The target was a GNAT superfamily N-acetyltransferase from Armatimonas, or possibly one domain of it: MFTIKETSADSLLALRWRVLRPGRPESTTHFPGDDLPTTRHFAALDQKGEVIGCASVLEADSRLQLRGMATAPEWQGKGVGRAVLEAVHQYASHRALPLWCNARVSAVGFYEKNGWQVEGDRFEVPDVGPHYKMHYVTGRLPGPESPRLMPPTTKRPEAA

The starting binder was a 120-residue nanobody (VHH): QLQLVESGGGLVQAGGSLRLSCTASGFGRSMGWFRQGPGKEREFVASIIGRSGFTYYADSVKGRFTISRDNAKNTLYLQMNSLKSEDTAVYYCAASSEYTIGIEKFYDYWGKGTRVTVSS

This is the structural model for those sequences.
């Protein structure tokens, strides 16, 4: 059981270090643009409030870049990554901007299953490994049967 | 104010099936079913989240229960198959404004519940 929350970059550093930068200096967990006011950070939180999944979305050149996608190893195969992507996809849909990423080759299958397509040739990221550029297929509007979801500000009125 | 009304509860023999319905005035970012058995705390059963309709199940019901929704009717369903005596509970429909999977404190809207009794 877990919840997707928008959060700060600082909340994500430990999971980024464990999963994306194991054995590397702590400074490598800080990504360029993390502190920009337009950058959005998403975490999956367990019942204890521990970060078990994450992703970040950087806005540049009228596009959204997904990066820093990670799931804690003990939570693999439990739908955490897909749930983080659901929140990211809803944010991109709200912004009506193209969404793209540089995906590790090992993650391409995960993204393809979730509506992404490979774009161009494989390339190497120094100290990280082989990657493909991928984009989310933005022509997939919700069908007429898709629900209108209650916005996050809809709550019971508080007493005066 | 989101309003949720459950129906379809009743008495059923072990191994049987039952379908619960929840009529809603609208959907939250997470819709879910919870249950409370005799002398037990309320526990998570299943959820459906987002526009894509991603589903998640408690381990105790996985493979036996199916959550679904009819967006045109604003109705949430729980199809319960291979029922066991331990499935006896009051079943609650719940909604959240968050993308939450089964964390009760994030569900702000609750139905009154419908009783399910599984006889052995």
């Amino acid at each position: 059981m877990f919840t997707i929350k928008e959060t700060s970059a600082d909340s994500l550093l430990a999971l980024r270090w464990r999963v994306l930068r194991p054995g590397r200096p702590e400074s490598t967990t800080h990504f360029p643009g993390d502190d920009l006011p337009t950058t959005r950070h998403f975490a999956a939180l367990d019942q204890k409030g521990e970060v078990i999944g994450c992703a970040s979305v950087l806005e540049a050149d009228s596009r959204l870049q997904l990066r820093g996608m990670a799931t804690a190893p003990e939570w693999q195969g439990k739908g955490v990554g897909r749930a983080v992507l659901e929140a990211v996809h809803q944010y991109a849909s709200h912004r009506a901007l193209p969404l793209w990423c540089n995906a590790r080759v090992s993650a391409v299958g995960f993204y393809e299953k979730n509506g992404w397509q490979v774009e161009g040739d494989r390339f190497e990221v120094p100290d990280v490994g082989p990657h493909y550029k991928m984009h989310y297929v933005t022509g997939r509007l919700p069908g007429p049967e898709s629900p209108r979801l209650m916005p996050p500000t809809t709550k019971r009125p508080e007493a005066a | 104010q989101l309003q949720l009304v459950e129906s379809g509860g009743g008495l059923v023999q072990a191994g049987g099936s039952l379908r619960l319905s929840c009529t809603a005035s609208g959907f939250g970012r997470s819709m879910g079913w919870f249950r409370q058995g005799p002398g037990k705390e309320r526990e998570f059963v299943a959820s459906i989240i987002g526009r894509s309709g991603f589903t998640y199940y408690a381990d105790s019901v996985k493979g036996r229960f199916t959550i679904s929704r009819d967006n045109a009717k604003n109705t949430l369903y729980l199809q319960m198959n291979s029922l066991k005596s331990e499935d006896t509970a009051v079943y609650y429909c719940a909604a959240s404004s968050e993308y939450t999977i089964g964390i009760e404190k994030f569900y702000d809207y609750w139905g009154k519940g419908t009783r399910v009794t599984v006889s052995s």

The site comprised the target's N-terminal segment (Met1 to Lys5), a helix bearing Arg82, Glu86 and Gln90, nearby Asn114, and a proline-rich tail. In the starting model, the binder's CDR3 loop paired with the N-terminal strand, CDR2 lay against the helix, and CDR1 faced the tail. Numbering is sequential along each chain and follows no antibody scheme.

All structures and binding effects described here were predicted by computation, not measured.

## Mutant 1: Arg29 to Val

Changing Arg29 to Val in CDR1 was predicted to diminish binding relative to the start. Arginine had rested against target Pro152, whereas valine only grazed target Leu149 and Met150. The short, branched side chain probably lacked the reach to lie along the tail.

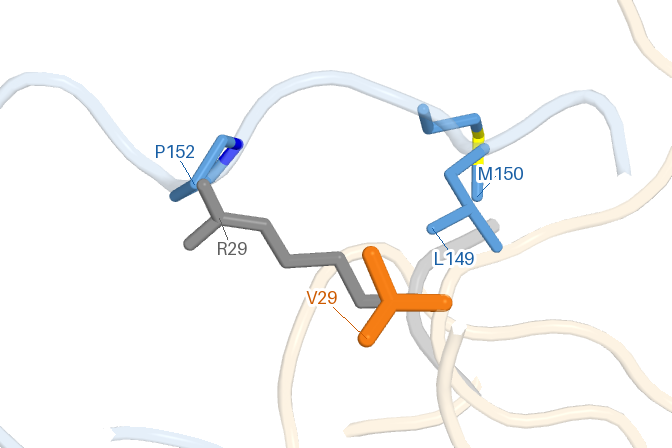
Binder Arg29 (gray) to Val (orange), with target Leu149, Met150 and Pro152 in blue. Here and below, any dashes link polar atoms that lie close in one sampled model; the description keeps to bonds found in a majority of the models.

## Mutant 2: Gly28 to Val

Gly28 to Val, also in CDR1, scored far below the start, which remained the running best. Glycine had only brushed target Leu149 and Met150, yet the mutant could not be placed reliably on the target. Such light contact suggests that glycine mattered for its small size or backbone freedom.

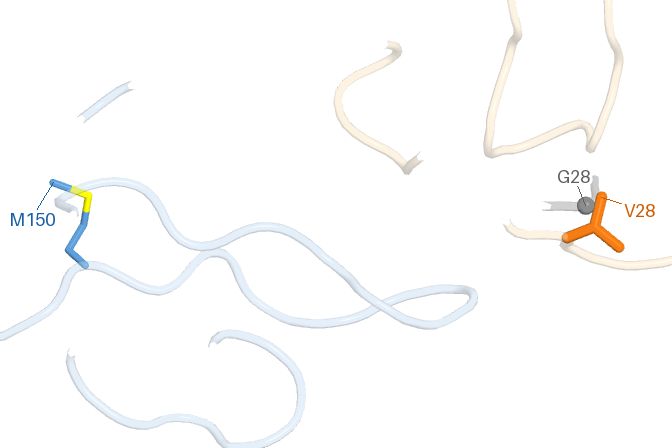
Binder Gly28 to Val, beside target Met150.

## Mutant 3: Ser52 to Arg and Glu98 to Asp

With Ser52 to Arg in CDR2 and Glu98 to Asp in CDR3, predicted affinity increased, and this mutant became the running best. Serine had hydrogen-bonded to target Glu86. The longer, positively charged arginine formed a salt bridge with that residue, reached target Leu141, and hydrogen-bonded to the side chain and backbone of target Asn114. Asp98 preserved glutamate's salt bridge to target Lys5.

Elsewhere, binder Tyr56 gained contact with target Phe2 and Gly79, while binder Arg51 left target Pro142. Arg52 offers a plausible explanation for the gain, but neither substitution was tried alone, so the credit belongs to the pair.

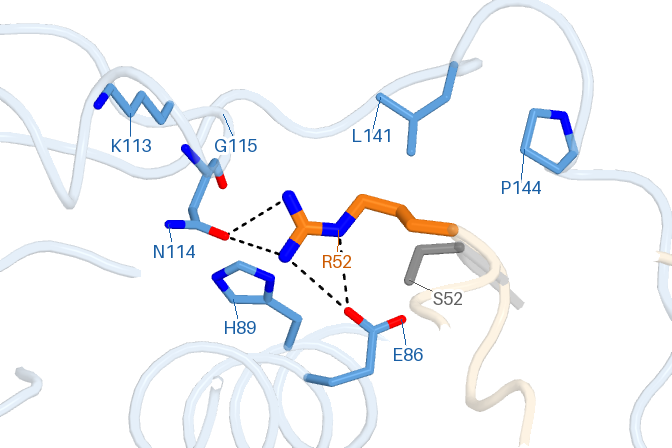
Binder Ser52 to Arg, with target residues including Glu86, Asn114 and Leu141.

## Mutant 4: Ile101 to Tyr

The CDR3 substitution Ile101 to Tyr scored below the running best. Tyrosine kept isoleucine's backbone hydrogen bond and packing with target Phe2 and also reached target Ala83. However, binder Ile49 lost its own contact with Ala83, and binder Tyr56 traded target Gly79 for Met1. The larger ring seems to have displaced its neighbors.

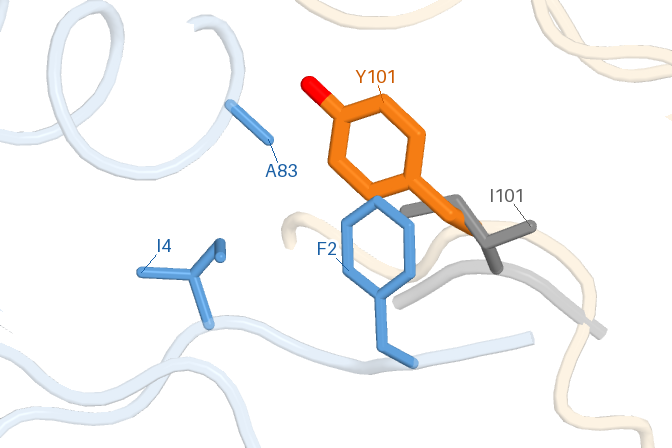
Binder Ile101 to Tyr, near target Phe2, Ile4 and Ala83.

## Mutant 5: Ser97 to Leu and Phe106 to Asp

Together, Ser97 to Leu and Phe106 to Asp in CDR3 were predicted to diminish binding sharply. Ser97 had made no consistent target contact, while Phe106 had covered target Thr3 and Lys5. The mutant gave no dependable model of the complex. Loss of the aromatic surface, crowding by leucine, or both could have been responsible.

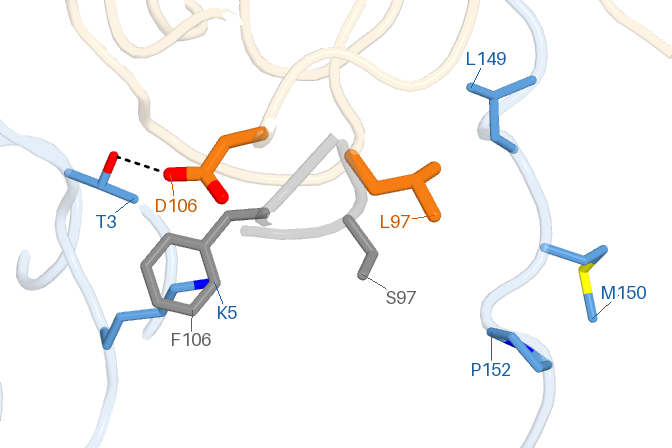
Binder Ser97 to Leu and Phe106 to Asp, with target Thr3, Lys5, Leu149, Met150 and Pro152.

## Mutant 6: Phe54 to Lys

Predicted affinity decreased greatly with Phe54 to Lys in CDR2. The ring had lain across Arg82 and Glu86 on the target helix, and with lysine no convincing binding mode emerged. Charged residues have hydrocarbon stems that can support nonpolar packing. Lysine probably covered these poorly while bringing a like charge close to target Arg82.

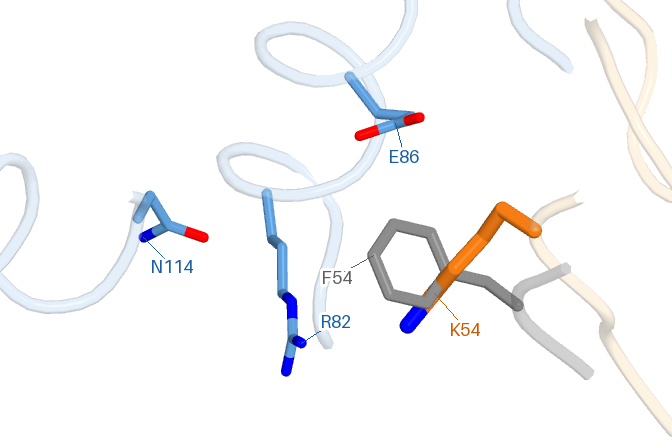
Binder Phe54 to Lys, with target Arg82, Glu86 and Asn114.

## Mutant 7: Tyr56 to His

Tyr56 to His, at the end of CDR2, scored far below the running best. Tyrosine had leaned on target Phe2 and Gly79 and hydrogen-bonded to the Gly79 backbone. With histidine, the binder's placement became uncertain. Although also aromatic, histidine is shorter and more polar, and may have been unable to span the same gap.

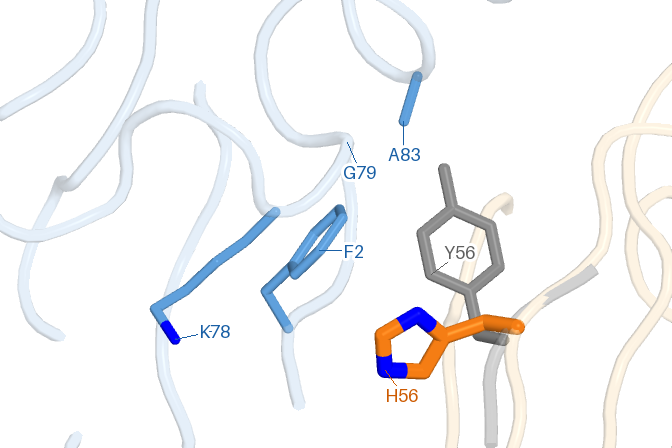
Binder Tyr56 to His, near target Phe2, Lys78, Gly79 and Ala83.

## Mutant 8: Tyr99 to Arg

Changing Tyr99 to Arg in CDR3 was predicted to diminish binding severely. Tyrosine had linked the target's strand and helix, making backbone hydrogen bonds with Thr3 and Ile4 while nestling among Ile4, Glu86, Ala87 and Gln90. No reliable complex was obtained with arginine. Despite the nearby glutamate, a flexible cation apparently could not replace the ring in this partly nonpolar groove.

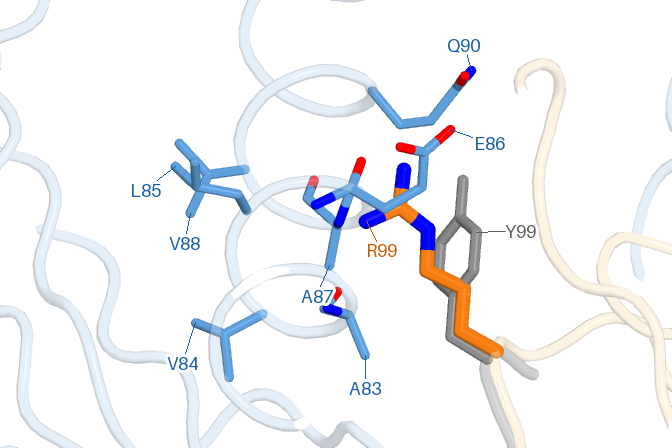
Binder Tyr99 to Arg, overlaid on the earlier design's pose, with target residues including Glu86, Ala87 and Gln90.

## Mutant 9: Phe54 to Arg

Phe54 to Arg in CDR2 scored far below the running best. Where phenylalanine had sat against target Arg82 and Glu86, arginine left the binding geometry unresolved. The agreement with the lysine mutant strengthened the inference that a long, positive side chain did not suit this spot.

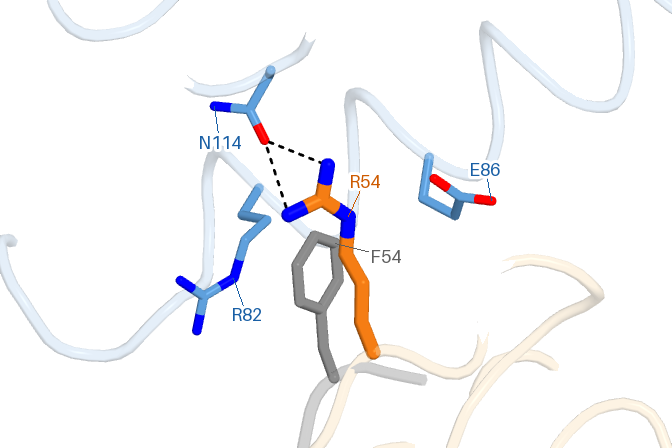
Binder Phe54 to Arg, beside target Arg82, Glu86 and Asn114.

## Mutant 10: Ile101 to Val

Ile101 to Val in CDR3 was predicted to boost binding, and it joined Arg52 and Asp98 in the running best. Valine retained the backbone hydrogen bond and packing with target Phe2, and binder Arg52 gained packing against target Glu86. The unchanged local contacts do not explain the gain. Taken with the tyrosine result, it suggests a tight space suited to a small, β-branched residue.

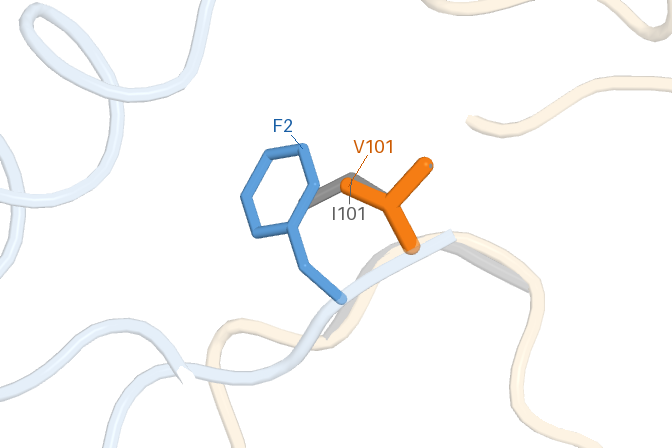
Binder Ile101 to Val, next to target Phe2.

## Mutant 11: Arg29 to Leu and Arg51 to Asn

When Arg29 to Leu in CDR1 was combined with Arg51 to Asn in CDR2, predicted affinity decreased steeply. Arg29 had touched target Pro152, while Arg51 had met target Leu149 and used its backbone to hydrogen-bond with target Glu86. Leu29 merely skimmed target Gln90, and Asn51 held no lasting contact. Binder Phe27 and Arg69 also lost target Pro147. The pair seems to have loosened the hold on the tail, though their effects could not be separated.

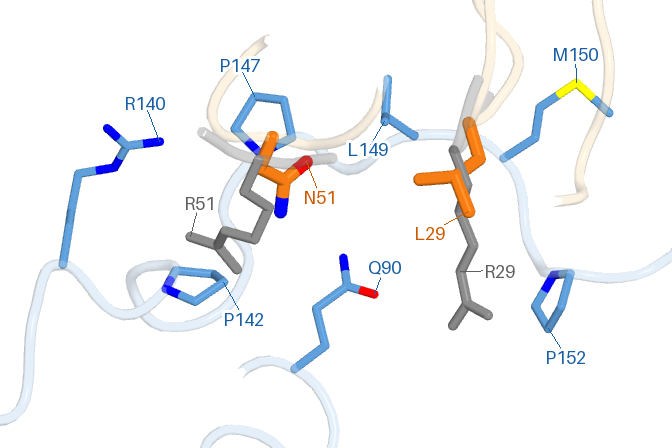
Binder Arg29 to Leu and Arg51 to Asn, with target residues including Gln90, Pro147, Leu149 and Pro152.

## Mutant 12: Gly102 to Glu

The substitution Gly102 to Glu in CDR3 was predicted to diminish binding greatly. Glycine had made only glancing contact with target Met1, and the mutant had no well-defined bound position. The loop may have needed a backbone shape favored by glycine, or lacked room for a charged side chain.

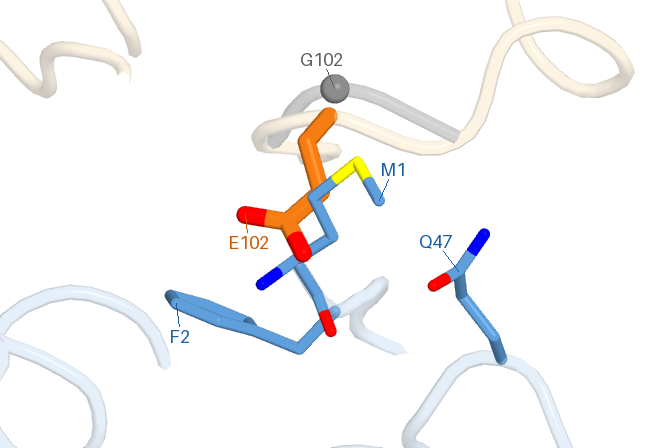
Binder Gly102 to Glu, overlaid on the earlier design's pose, with target Met1, Phe2 and Gln47.

## Mutant 13: Ile103 to Phe

With Ile103 to Phe in CDR3, the mutant scored far below the running best. Phenylalanine kept isoleucine's contacts with target Met1, Phe2 and Gln47 and added Thr3 and Asp46. Binder Tyr99 also gained a backbone hydrogen bond to target Thr3. These contacts do not account for the drop, a reminder that touching more of a target need not mean fitting it better.

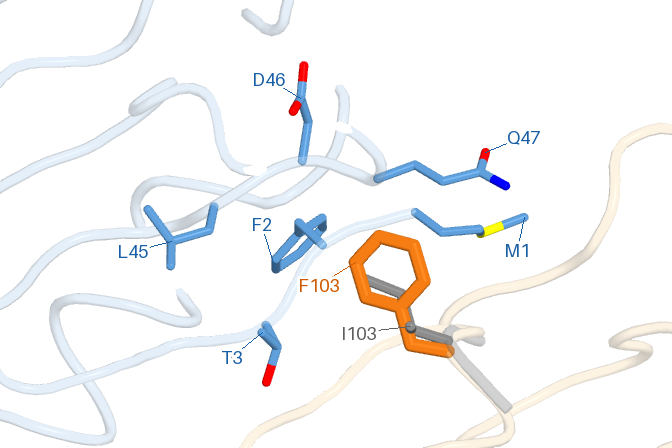
Binder Ile103 to Phe, with target Met1 to Thr3 and Leu45 to Gln47.

## Mutant 14: Phe54 to Leu

Predicted affinity increased with Phe54 to Leu in CDR2, which was carried into the running best. Like phenylalanine, leucine lay against target Arg82, although binder Thr55 and Tyr56 lost hydrogen bonds to that residue. Binder Arg51 gained a hydrogen bond to target Ser93, and target Arg156 formed a salt bridge with binder Asp98 and a hydrogen bond with the backbone of binder Phe106.

Set beside lysine and arginine, leucine suggested that position 54 needed nonpolar character but no ring. The smaller side chain may have let the wider interface settle.

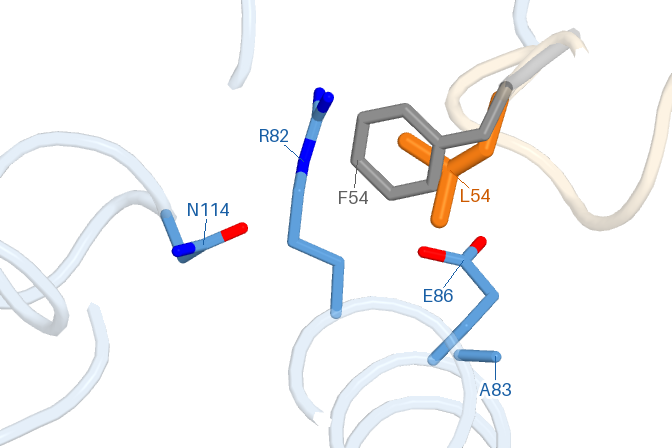
Binder Phe54 to Leu, with target Arg82, Ala83, Glu86 and Asn114.

## Mutant 15: Arg29 to Ile and Tyr56 to Ile

Pairing Arg29 to Ile in CDR1 with Tyr56 to Ile in CDR2 was predicted to diminish binding sharply. Arg29 had rested on target Leu149 and Pro152, whereas Ile29 scarcely reached target Arg148 and Met150. Ile56 kept contact with target Phe2 but lost tyrosine's packing and hydrogen bond at target Gly79.

The binder also shifted: its Phe44 and Ile49 left target Met1 and Ala83, respectively, and its Arg52 lost a hydrogen bond to target Asn114. Both positions had been sensitive to single substitutions, so either could have contributed.

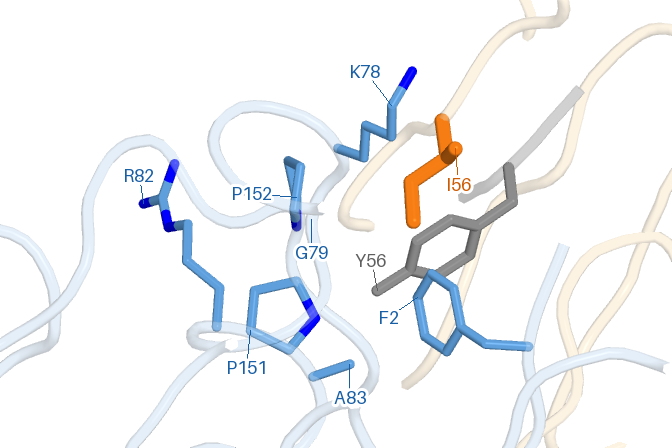
Binder Tyr56 to Ile, with target residues including Phe2, Gly79 and Arg82.

## The final design and the target's preferences

The overall best was mutant 14, which carried Ser52 to Arg, Phe54 to Leu, Glu98 to Asp and Ile101 to Val. It scored far above the start, and its interface was predicted with confidence.

Its sequence was: QLQLVESGGGLVQAGGSLRLSCTASGFGRSMGWFRQGPGKEREFVASIIGRRGLTYYADSVKGRFTISRDNAKNTLYLQMNSLKSEDTAVYYCAASSDYTVGIEKFYDYWGKGTRVTVSS

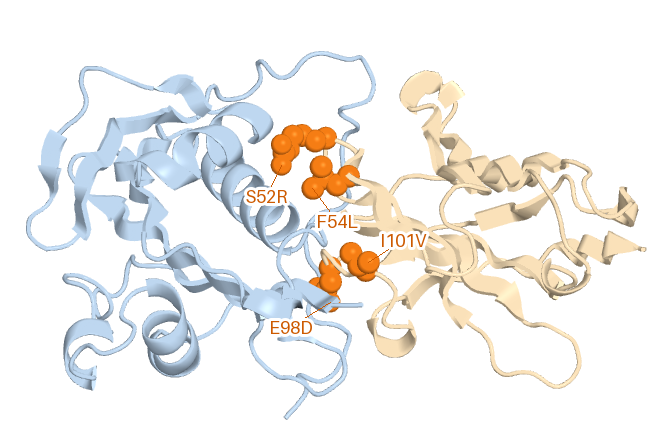
The final complex, with the target in pale blue, the binder in pale orange and side chains that differ from the start as orange spheres.

The predictions favored a binder whose CDR3 paired backbone to backbone with the target's N-terminal strand, with Tyr99 bridging to the helix, compact Val101 on target Phe2, and aliphatic Ile103 alongside. Acidic Asp98 and aromatic Phe106 of the binder both met target Lys5 and Arg156, though neither position was varied alone.

Along the helix, the predictions favored long, positive Arg52 reaching target Glu86 and Asn114 (introduced together with Asp98), nonpolar Leu54 against target Arg82, and Tyr56 spanning target Phe2 and Gly79. Toward the tail, they favored keeping the binder's long Arg29 and Arg51.

The binder changes they disfavored were positive charge at 54 or 99, aromatic bulk at 101 or 103, shorter side chains at 29 or 56, and the replacements tried for Gly28 and Gly102.